# Pairing a minibinder with a strand of a Wzt C-terminal domain protein

An exposed β-strand poses two chemical problems. Its backbone needs hydrogen-bond partners in register, while the mixed nonpolar and charged side chains around it need a complementary surface. The target here, a Wzt C-terminal domain-containing protein from Chloroflexota, presents such a site to a 77-residue minibinder. All structures and effects on binding described here come from computation rather than experiment.

Target sequence: MDIPIFPTNGNPQPRDQVKIEDLEVNVYPDRFRIHIHLVVTPFQERPNLLLVAHDENDRLVSELNVIETMHHDMEFTMHLRGLDEPAGLYTLTADLFYETRQPPHDRRIQAFTVPGLQDDDDSLAD

Starting binder: GKSLYELIEEYYEEALKRTPELKRLLDKFLEMLKERLEELGDGDYTFDFIIPKDEEKSIIIRIERENDDVKVEIIEQ

The predicted pose of the binder on its target:
């Protein structure tokens, strides 16, 4: 009887196998906060995370650092700062790292759009 | 005047005596903050740092830099 050896997504992995598996960004109704759902490979060693948001002019509007996270499936709320009107295009960059950030061990980039207040006017036309 | 590290050590004095792991994580936080500030250079910034204490609780340290002044807010959850 052979016992199969398969990699499983639930088993903690050594650091060289850990990467960002999923990154989802959703804008809160207030338009000044974003919800982040971040999933990484289950890990034996707790990685660090750097989450940064930039506007369309590459200006830093939000930054969150997580030191040696304990969970592989995470949710965060980040505030967009320094903005009078948040409508526009943004990127969220997530870096996963252990010792050095340059280069990160893994990087994921997710674009998102913050709607303007005039989106409700379009619905009134119907 | 007092460094950011000295202020944090004063705030956590009793916890540091009882929890060597917390001291290690705070040292790592300071190293990461220093590296990030050097990377970004001059400017006004607000950084949030999450330091997990256990599986359910975290320390959130907010660093606000304005005109070379640094303000620190520590939020325990």
């Amino acid at each position: 009887m052979d016992i199969p050896i398969f990699p499983t997504n639930g088993n903690p992995q050594p650091r060289d196998q850990v990467k960002i598996e999923d990154l989802e960004v959703n804008v809160y109704p207030d338009r000044f906060r974003i919800h982040i759902h971040l999933v990484v490979t289950p890990f034996q060693e707790r990685p660090n995370l750097l989450l940064v948001a930039h506007d369309e002019n590459d200006r830093l509007v939000s930054e969150l650092n997580v030191i040696e996270t304990m969970h592989h499936d995470m949710e965060f709320t980040m505030h967009l700062r320094g903005l009078d009107e948040p409508a526009g295009l943004y990127t969220l960059t997530a870096d996963l790292f252990y010792e050095t950030r340059q280069p990160p061990h893994d990087r994921r980039i997710q674009a998102f759009t913050v709607p303007g207040l005039q989106d409700d006017d379009d619905s009134l036309a119907d | 005047g007092k460094s950011l590290y000295e202020l944090i050590e004063e705030y956590y004095e009793e916890a540091l005596k009882r929890t060597p792991e917390l001291k290690r994580l705070l040292d790592k936080f300071l190293e990461m903050l220093k590296e990030r500030l050097e990377e970004l250079g001059d400017g006004d910034y607000t950084f949030d740092f999450i330091i997990p204490k256990d599986e359910e609780k975290s320390i959130i340290i907010r660093i606000e830099r304005e005109n070379d002044d640094v303000k620190v807010e520590i939020i325990e959850q």

The binder's first strand pairs, through D48 and I50, with the backbone of target E63, N65 and I67. Its second helix covers target I67 and forms salt bridges with target E63, E68 and R101. Each trial makes one substitution in the baseline, the best binder so far, which is replaced only when a variant improves on it. Residues belong to the binder unless marked as the target's.

## 1. D54V

D54V, at the end of the first strand, is predicted to destabilize the complex. Aspartate grazes target M70, whereas valine finds no lasting contact, and neighboring E55 loses its backbone hydrogen bond to target H71. The β-branched side chain may suit the entry to the loop poorly.

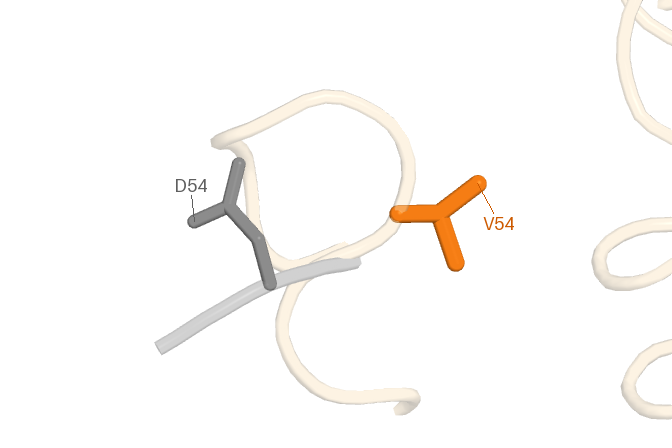
D54V, with the old binder laid onto the new pose, the old side chain gray and the new one orange; target residues, blue elsewhere, are too distant to be drawn. Each close-up shows one of several predicted models, with close polar atoms joined by dashes; some don't hold up in repeat predictions, and the text doesn't count them.

## 2. I51F

With I51F in the first strand, computed binding goes down. Both side chains rest against target I67, but with the ring present two salt bridges disappear, E21 to target R46 and K28 to target E68. New contacts, including a K28 hydrogen bond to the backbone of target Y98, do not compensate. The extra bulk may displace the helix.

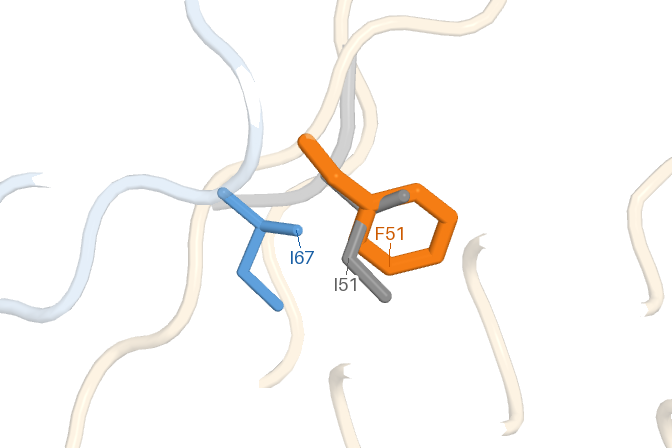
I51F beside target I67.

## 3. Y45I

Y45I, early in the first strand, leaves computed binding about the same. Tyrosine only brushes target L60, and isoleucine has no steady partner. A D48 hydrogen bond to target N65 and the packing of F49 against target I67 also lapse, at no evident cost.

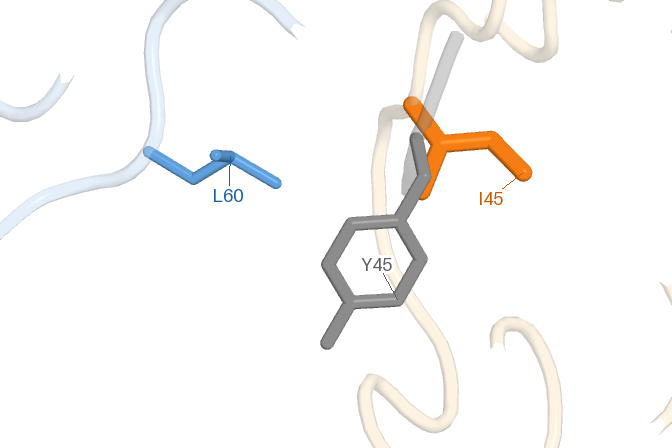
Y45I with target L60.

## 4. D54M

D54M has little effect on predicted stability. Methionine skims target M70 as aspartate does, and E55 again loses its hydrogen bond to target H71. That loss alone therefore seems not to explain the valine result; branching near the backbone remains a plausible cause.

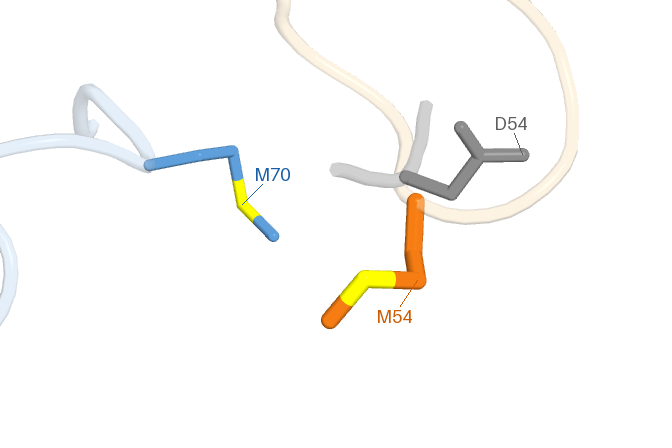
D54M with target M70.

## 5. I51V

Computed binding holds steady with I51V. Valine, one carbon smaller, retains only a glancing contact with target I67. The position appears to accept a smaller branched hydrocarbon more readily than a larger ring.

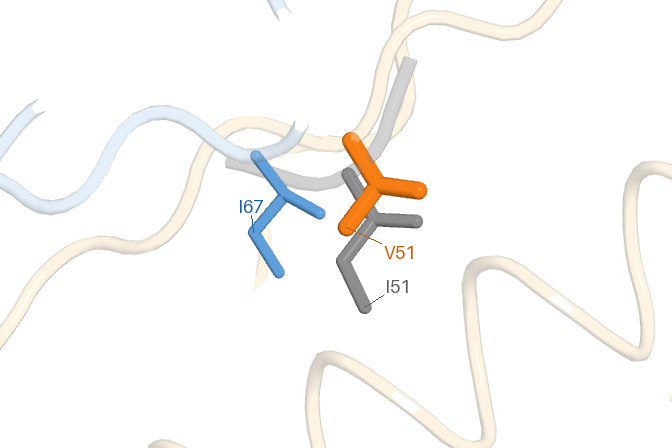
I51V beside target I67.

## 6. K53V

K53V, late in the first strand, is predicted to be neutral. Both side chains lie at the fringe of target M70, and no other contact changes, suggesting that the lysine's charge contributes little to recognition.

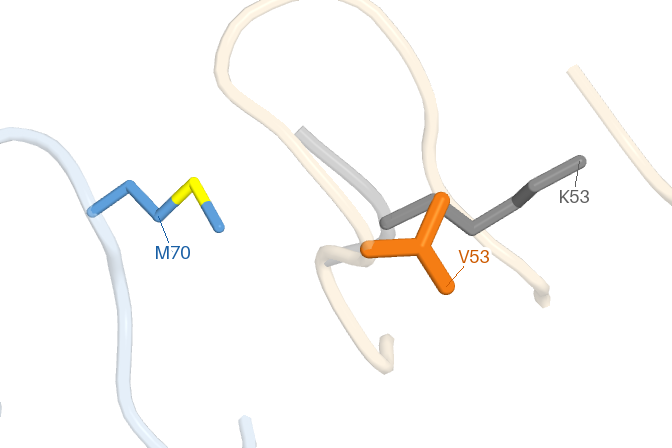
K53V with target M70.

## 7. F49R

F49R, in the middle of the first strand, leaves predicted stability essentially unchanged. Phenylalanine lies against target N65 and I67; arginine keeps the first contact and forms a salt bridge with target E63. This gain may be offset by the lost packing and the loss of E21's bridge to target R46.

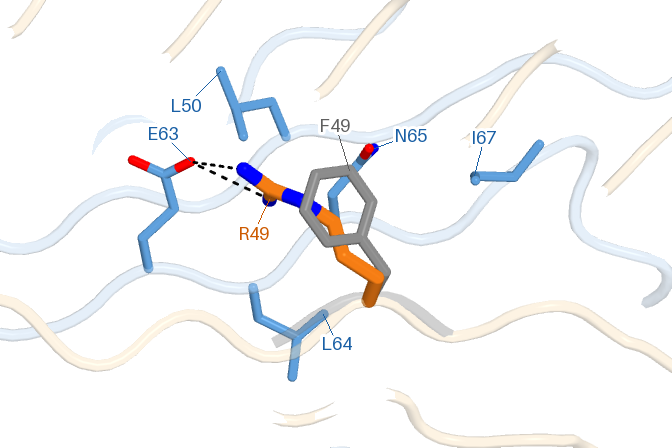
F49R among target L50, E63, L64, N65 and I67.

## 8. R36W

R36W, in the second helix, produces no clear change in computed binding. Arginine pairs with target E63 but sits near the like charge of target R101. Tryptophan removes both attraction and repulsion, packing against target L50 and E63 and hydrogen-bonding to target N65. The two arrangements appear roughly equivalent.

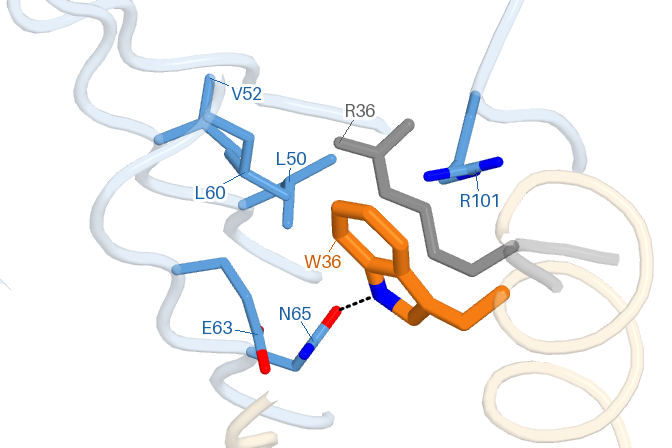
R36W among target L50, V52, L60, E63, N65 and R101.

## 9. E21Y

With E21Y, in the loop before the second helix, computed binding stays level. Glutamate forms a salt bridge with target R46 while lying close to the negative target E68. Tyrosine engages the same arginine by packing and a hydrogen bond, and relief from repulsion may help balance the lost ion pair.

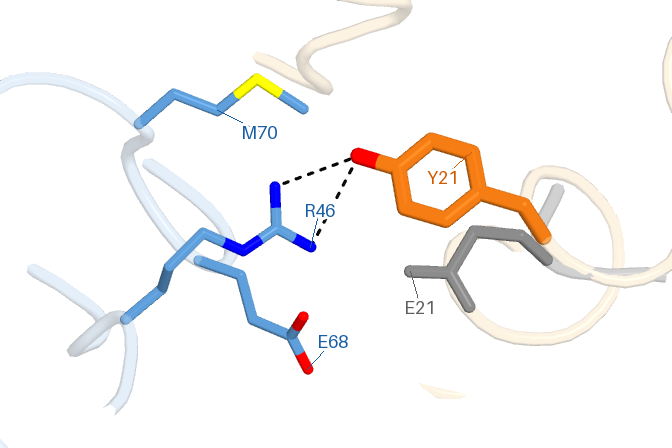
E21Y with target R46, E68 and M70.

## 10. I51E

I51E is predicted to destabilize the complex severely. Glutamate scarcely reaches target I67, and the salt bridges from E21 to target R46 and K28 to target E68 are lost. Since valine loosens the same packing without penalty, the likelier problem is a carboxylate in a nonpolar setting. Both unfavorable substitutions here break the K28 bridge, which valine preserves.

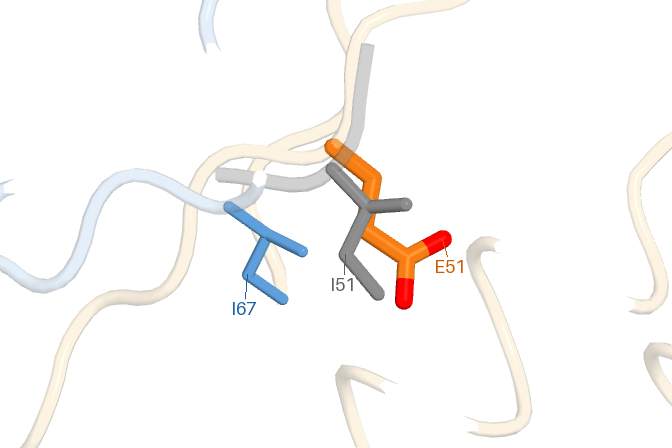
I51E beside target I67.

## 11. R36K

R36K makes little difference to computed binding. Lysine keeps the salt bridge with target E63 and the proximity to target R101, giving up only arginine's packing against the glutamate. That packing appears dispensable.

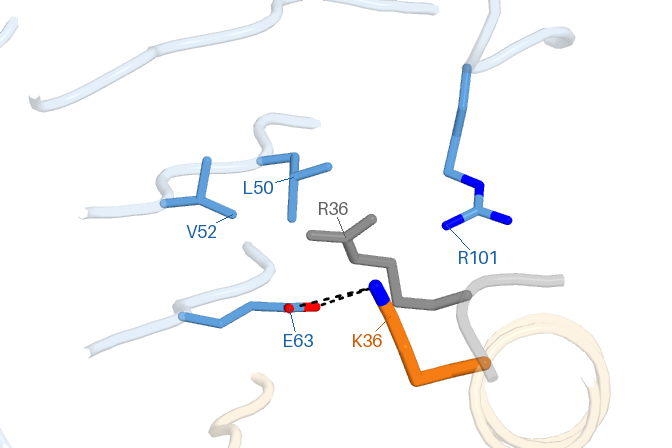
R36K with target L50, V52, E63 and R101.

## 12. P52G

Computed binding goes down sharply with P52G in the first strand. Proline sits against target M70, whereas glycine only grazes target I67 and M70. The E55 hydrogen bond to target H71 and the E21 bridge to target R46 also disappear. Removing the ring probably costs both nonpolar contact and a backbone restraint that positions the following loop.

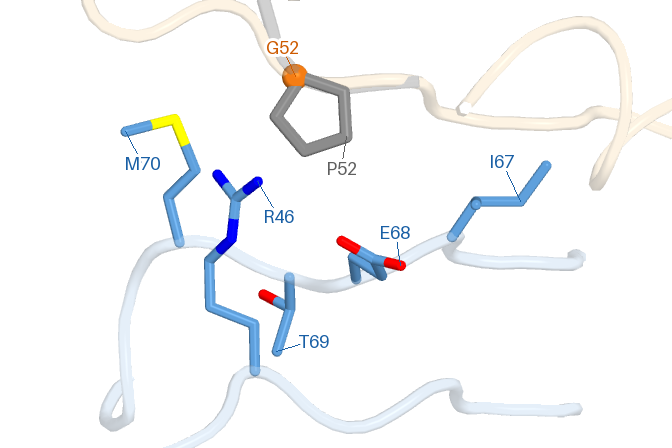
P52G with target R46, I67, E68, T69 and M70.

## 13. R36Y

R36Y is predicted neither to stabilize nor to destabilize the complex appreciably. Tyrosine exchanges the salt bridge with target E63 for a hydrogen bond to target N65 and packing against target N65 and R101. As with tryptophan, a polar aromatic seems able to stand in for the cation.

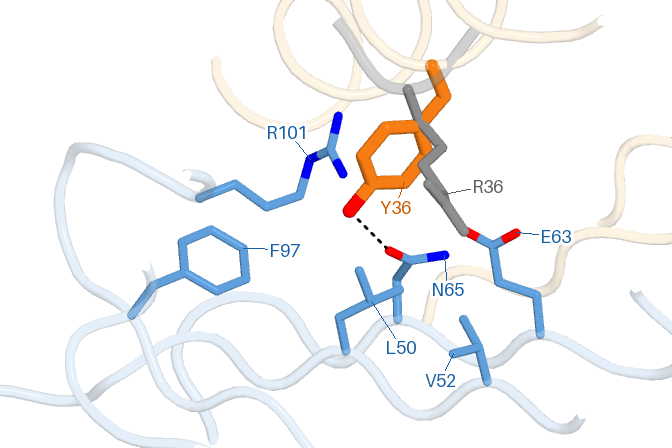
R36Y among target L50, V52, E63, N65, F97 and R101.

## 14. F47L

With F47L in the first strand, computed binding goes up. Leucine lies against target E63 just as phenylalanine does, so the differences arise elsewhere: L40 now meets target L60 and D48 meets target L64, while F49 leaves target I67. A smaller, more flexible side chain may let helix and strand settle better against the target. This variant becomes the baseline.

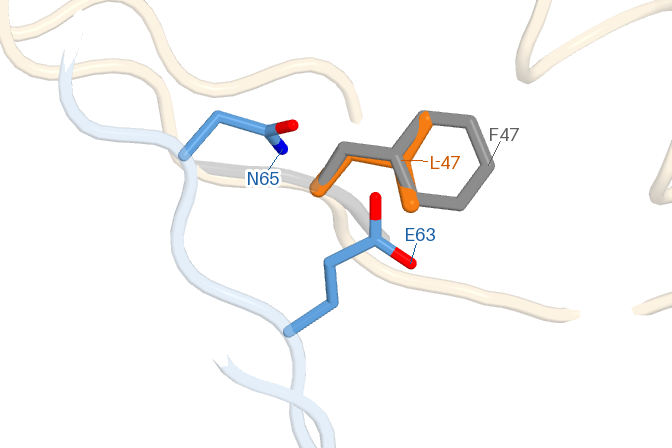
F47L with target E63 and N65.

## 15. T46P

T46P, in the first strand of the new baseline, is predicted to destabilize the complex. Proline keeps threonine's contact with target R81, and binder E64 even gains a salt bridge to that arginine, so the contacts do not explain the decline. Proline may strain the backbone leading into the paired segment.

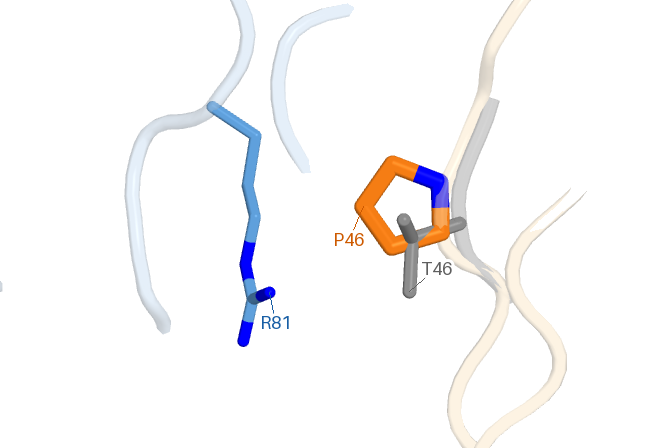
T46P beside target R81.

## 16. L47A

L47A leaves computed binding close to the baseline. Alanine still touches target E63. D48 loses its packing against target L64 and a hydrogen bond to target N65, but Y45 gains a hydrogen bond to target E63 and M32 reaches target N65. The benefit of F47L may thus owe more to removing the ring than to leucine itself. The baseline keeps L47.

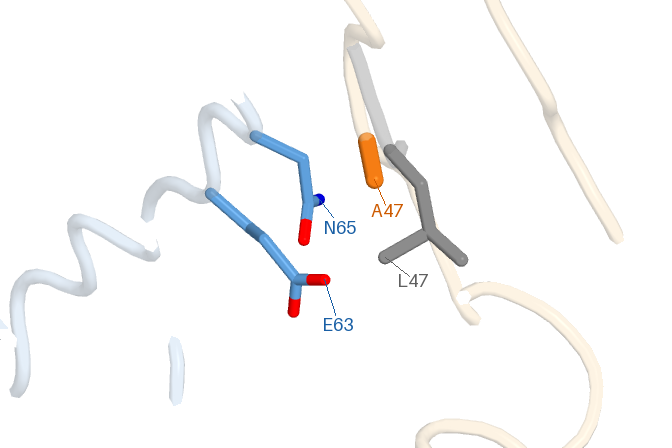
L47A with target E63 and N65.

## 17. T19H

T19H, in the loop before the second helix, is predicted to stabilize the complex. Neither residue makes a lasting contact with the target. E21 is no longer close to the like charge of target E68, and F29 loses contact with target I67. Reduced repulsion might help, but it also occurs in neutral and unfavorable trials, so the contacts leave the gain unexplained. H19 joins L47 in the baseline.

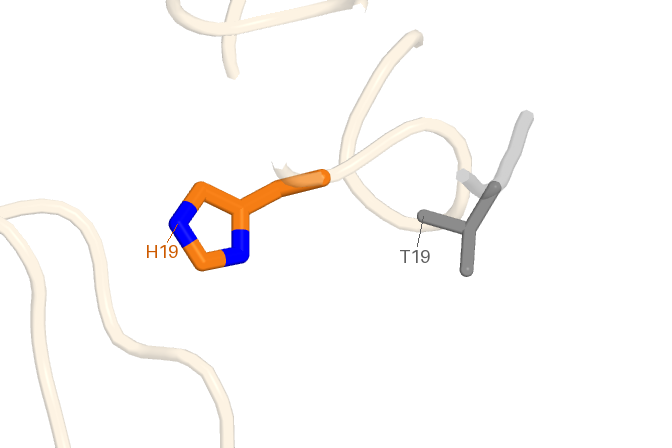
T19H, with the old binder laid onto the new pose and no target residue near enough to be drawn.

## 18. I50E

Predicted stability is about the same after I50E in the first strand. Isoleucine contacts target L64, V66 and F76; glutamate keeps only target V66, but the backbone hydrogen bonds to target N65 and I67 persist. Main-chain pairing appears to matter more here than side-chain packing, in contrast to the sensitivity to glutamate at position 51.

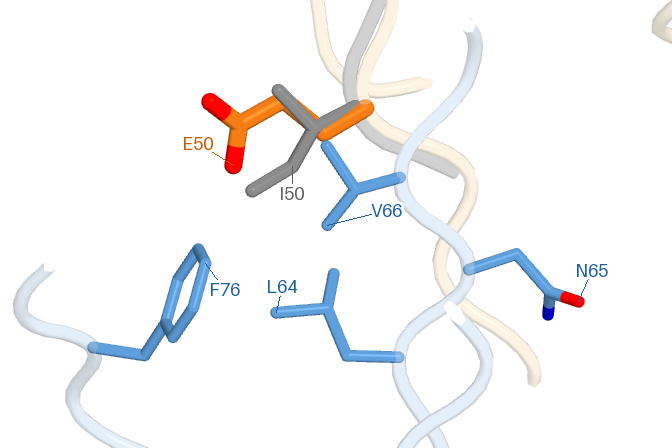
I50E with target L64, N65, V66 and F76.

## 19. E35L

E35L, in the second helix, has no appreciable effect on computed binding. Glutamate makes only marginal contact with target R101 and leucine has no steady partner, so there is apparently little to lose.

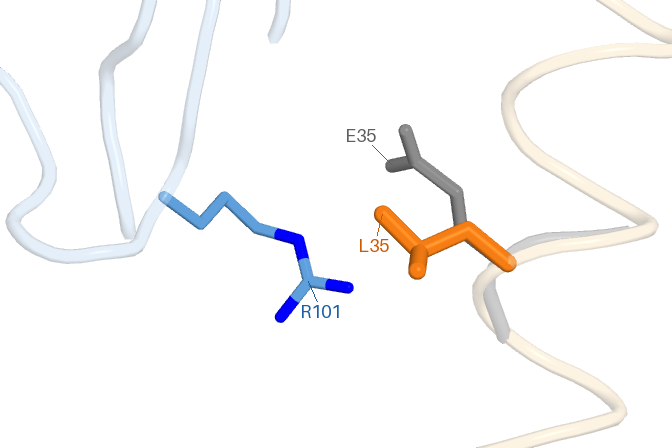
E35L with target R101.

## The resulting design

The best design is that of trial 17, carrying F47L and T19H. Its computed binding is far better than that of the starting binder.

Final sequence: GKSLYELIEEYYEEALKRHPELKRLLDKFLEMLKERLEELGDGDYTLDFIIPKDEEKSIIIRIERENDDVKVEIIEQ

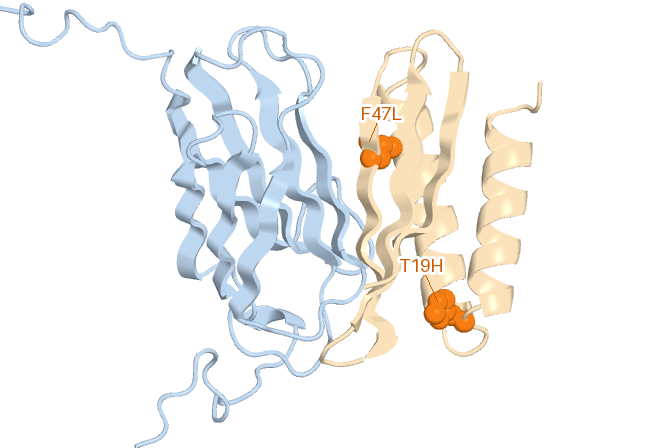
The whole final complex, with the target pale blue, the binder pale orange and the side chains that differ from the start as orange spheres.

## What this target wants from a binder

The predictions favor a strand whose positions 48 and 50 pair with the backbone of target E63, N65 and I67. Alongside it, a helix covers target I67 with K28 and M32 and offers R24 and K28 to target E68, although these helix residues are not themselves varied.

The clearest side-chain preferences lie along the strand. The predictions favor a compact branched hydrocarbon, isoleucine or valine, at 51; proline at 52, against target M70; and leucine or alanine over phenylalanine at 47. Histidine is favored over threonine at 19, for no evident reason. Position 36 accepts either a cation or a hydrogen-bonding aromatic, and positions 21, 35, 45, 49, 50 and 53 each tolerate the one replacement tried.

The substitutions to avoid are, above all, glutamate at 51 and glycine at 52. Phenylalanine at 51, proline at 46 and valine at 54 also lower computed binding.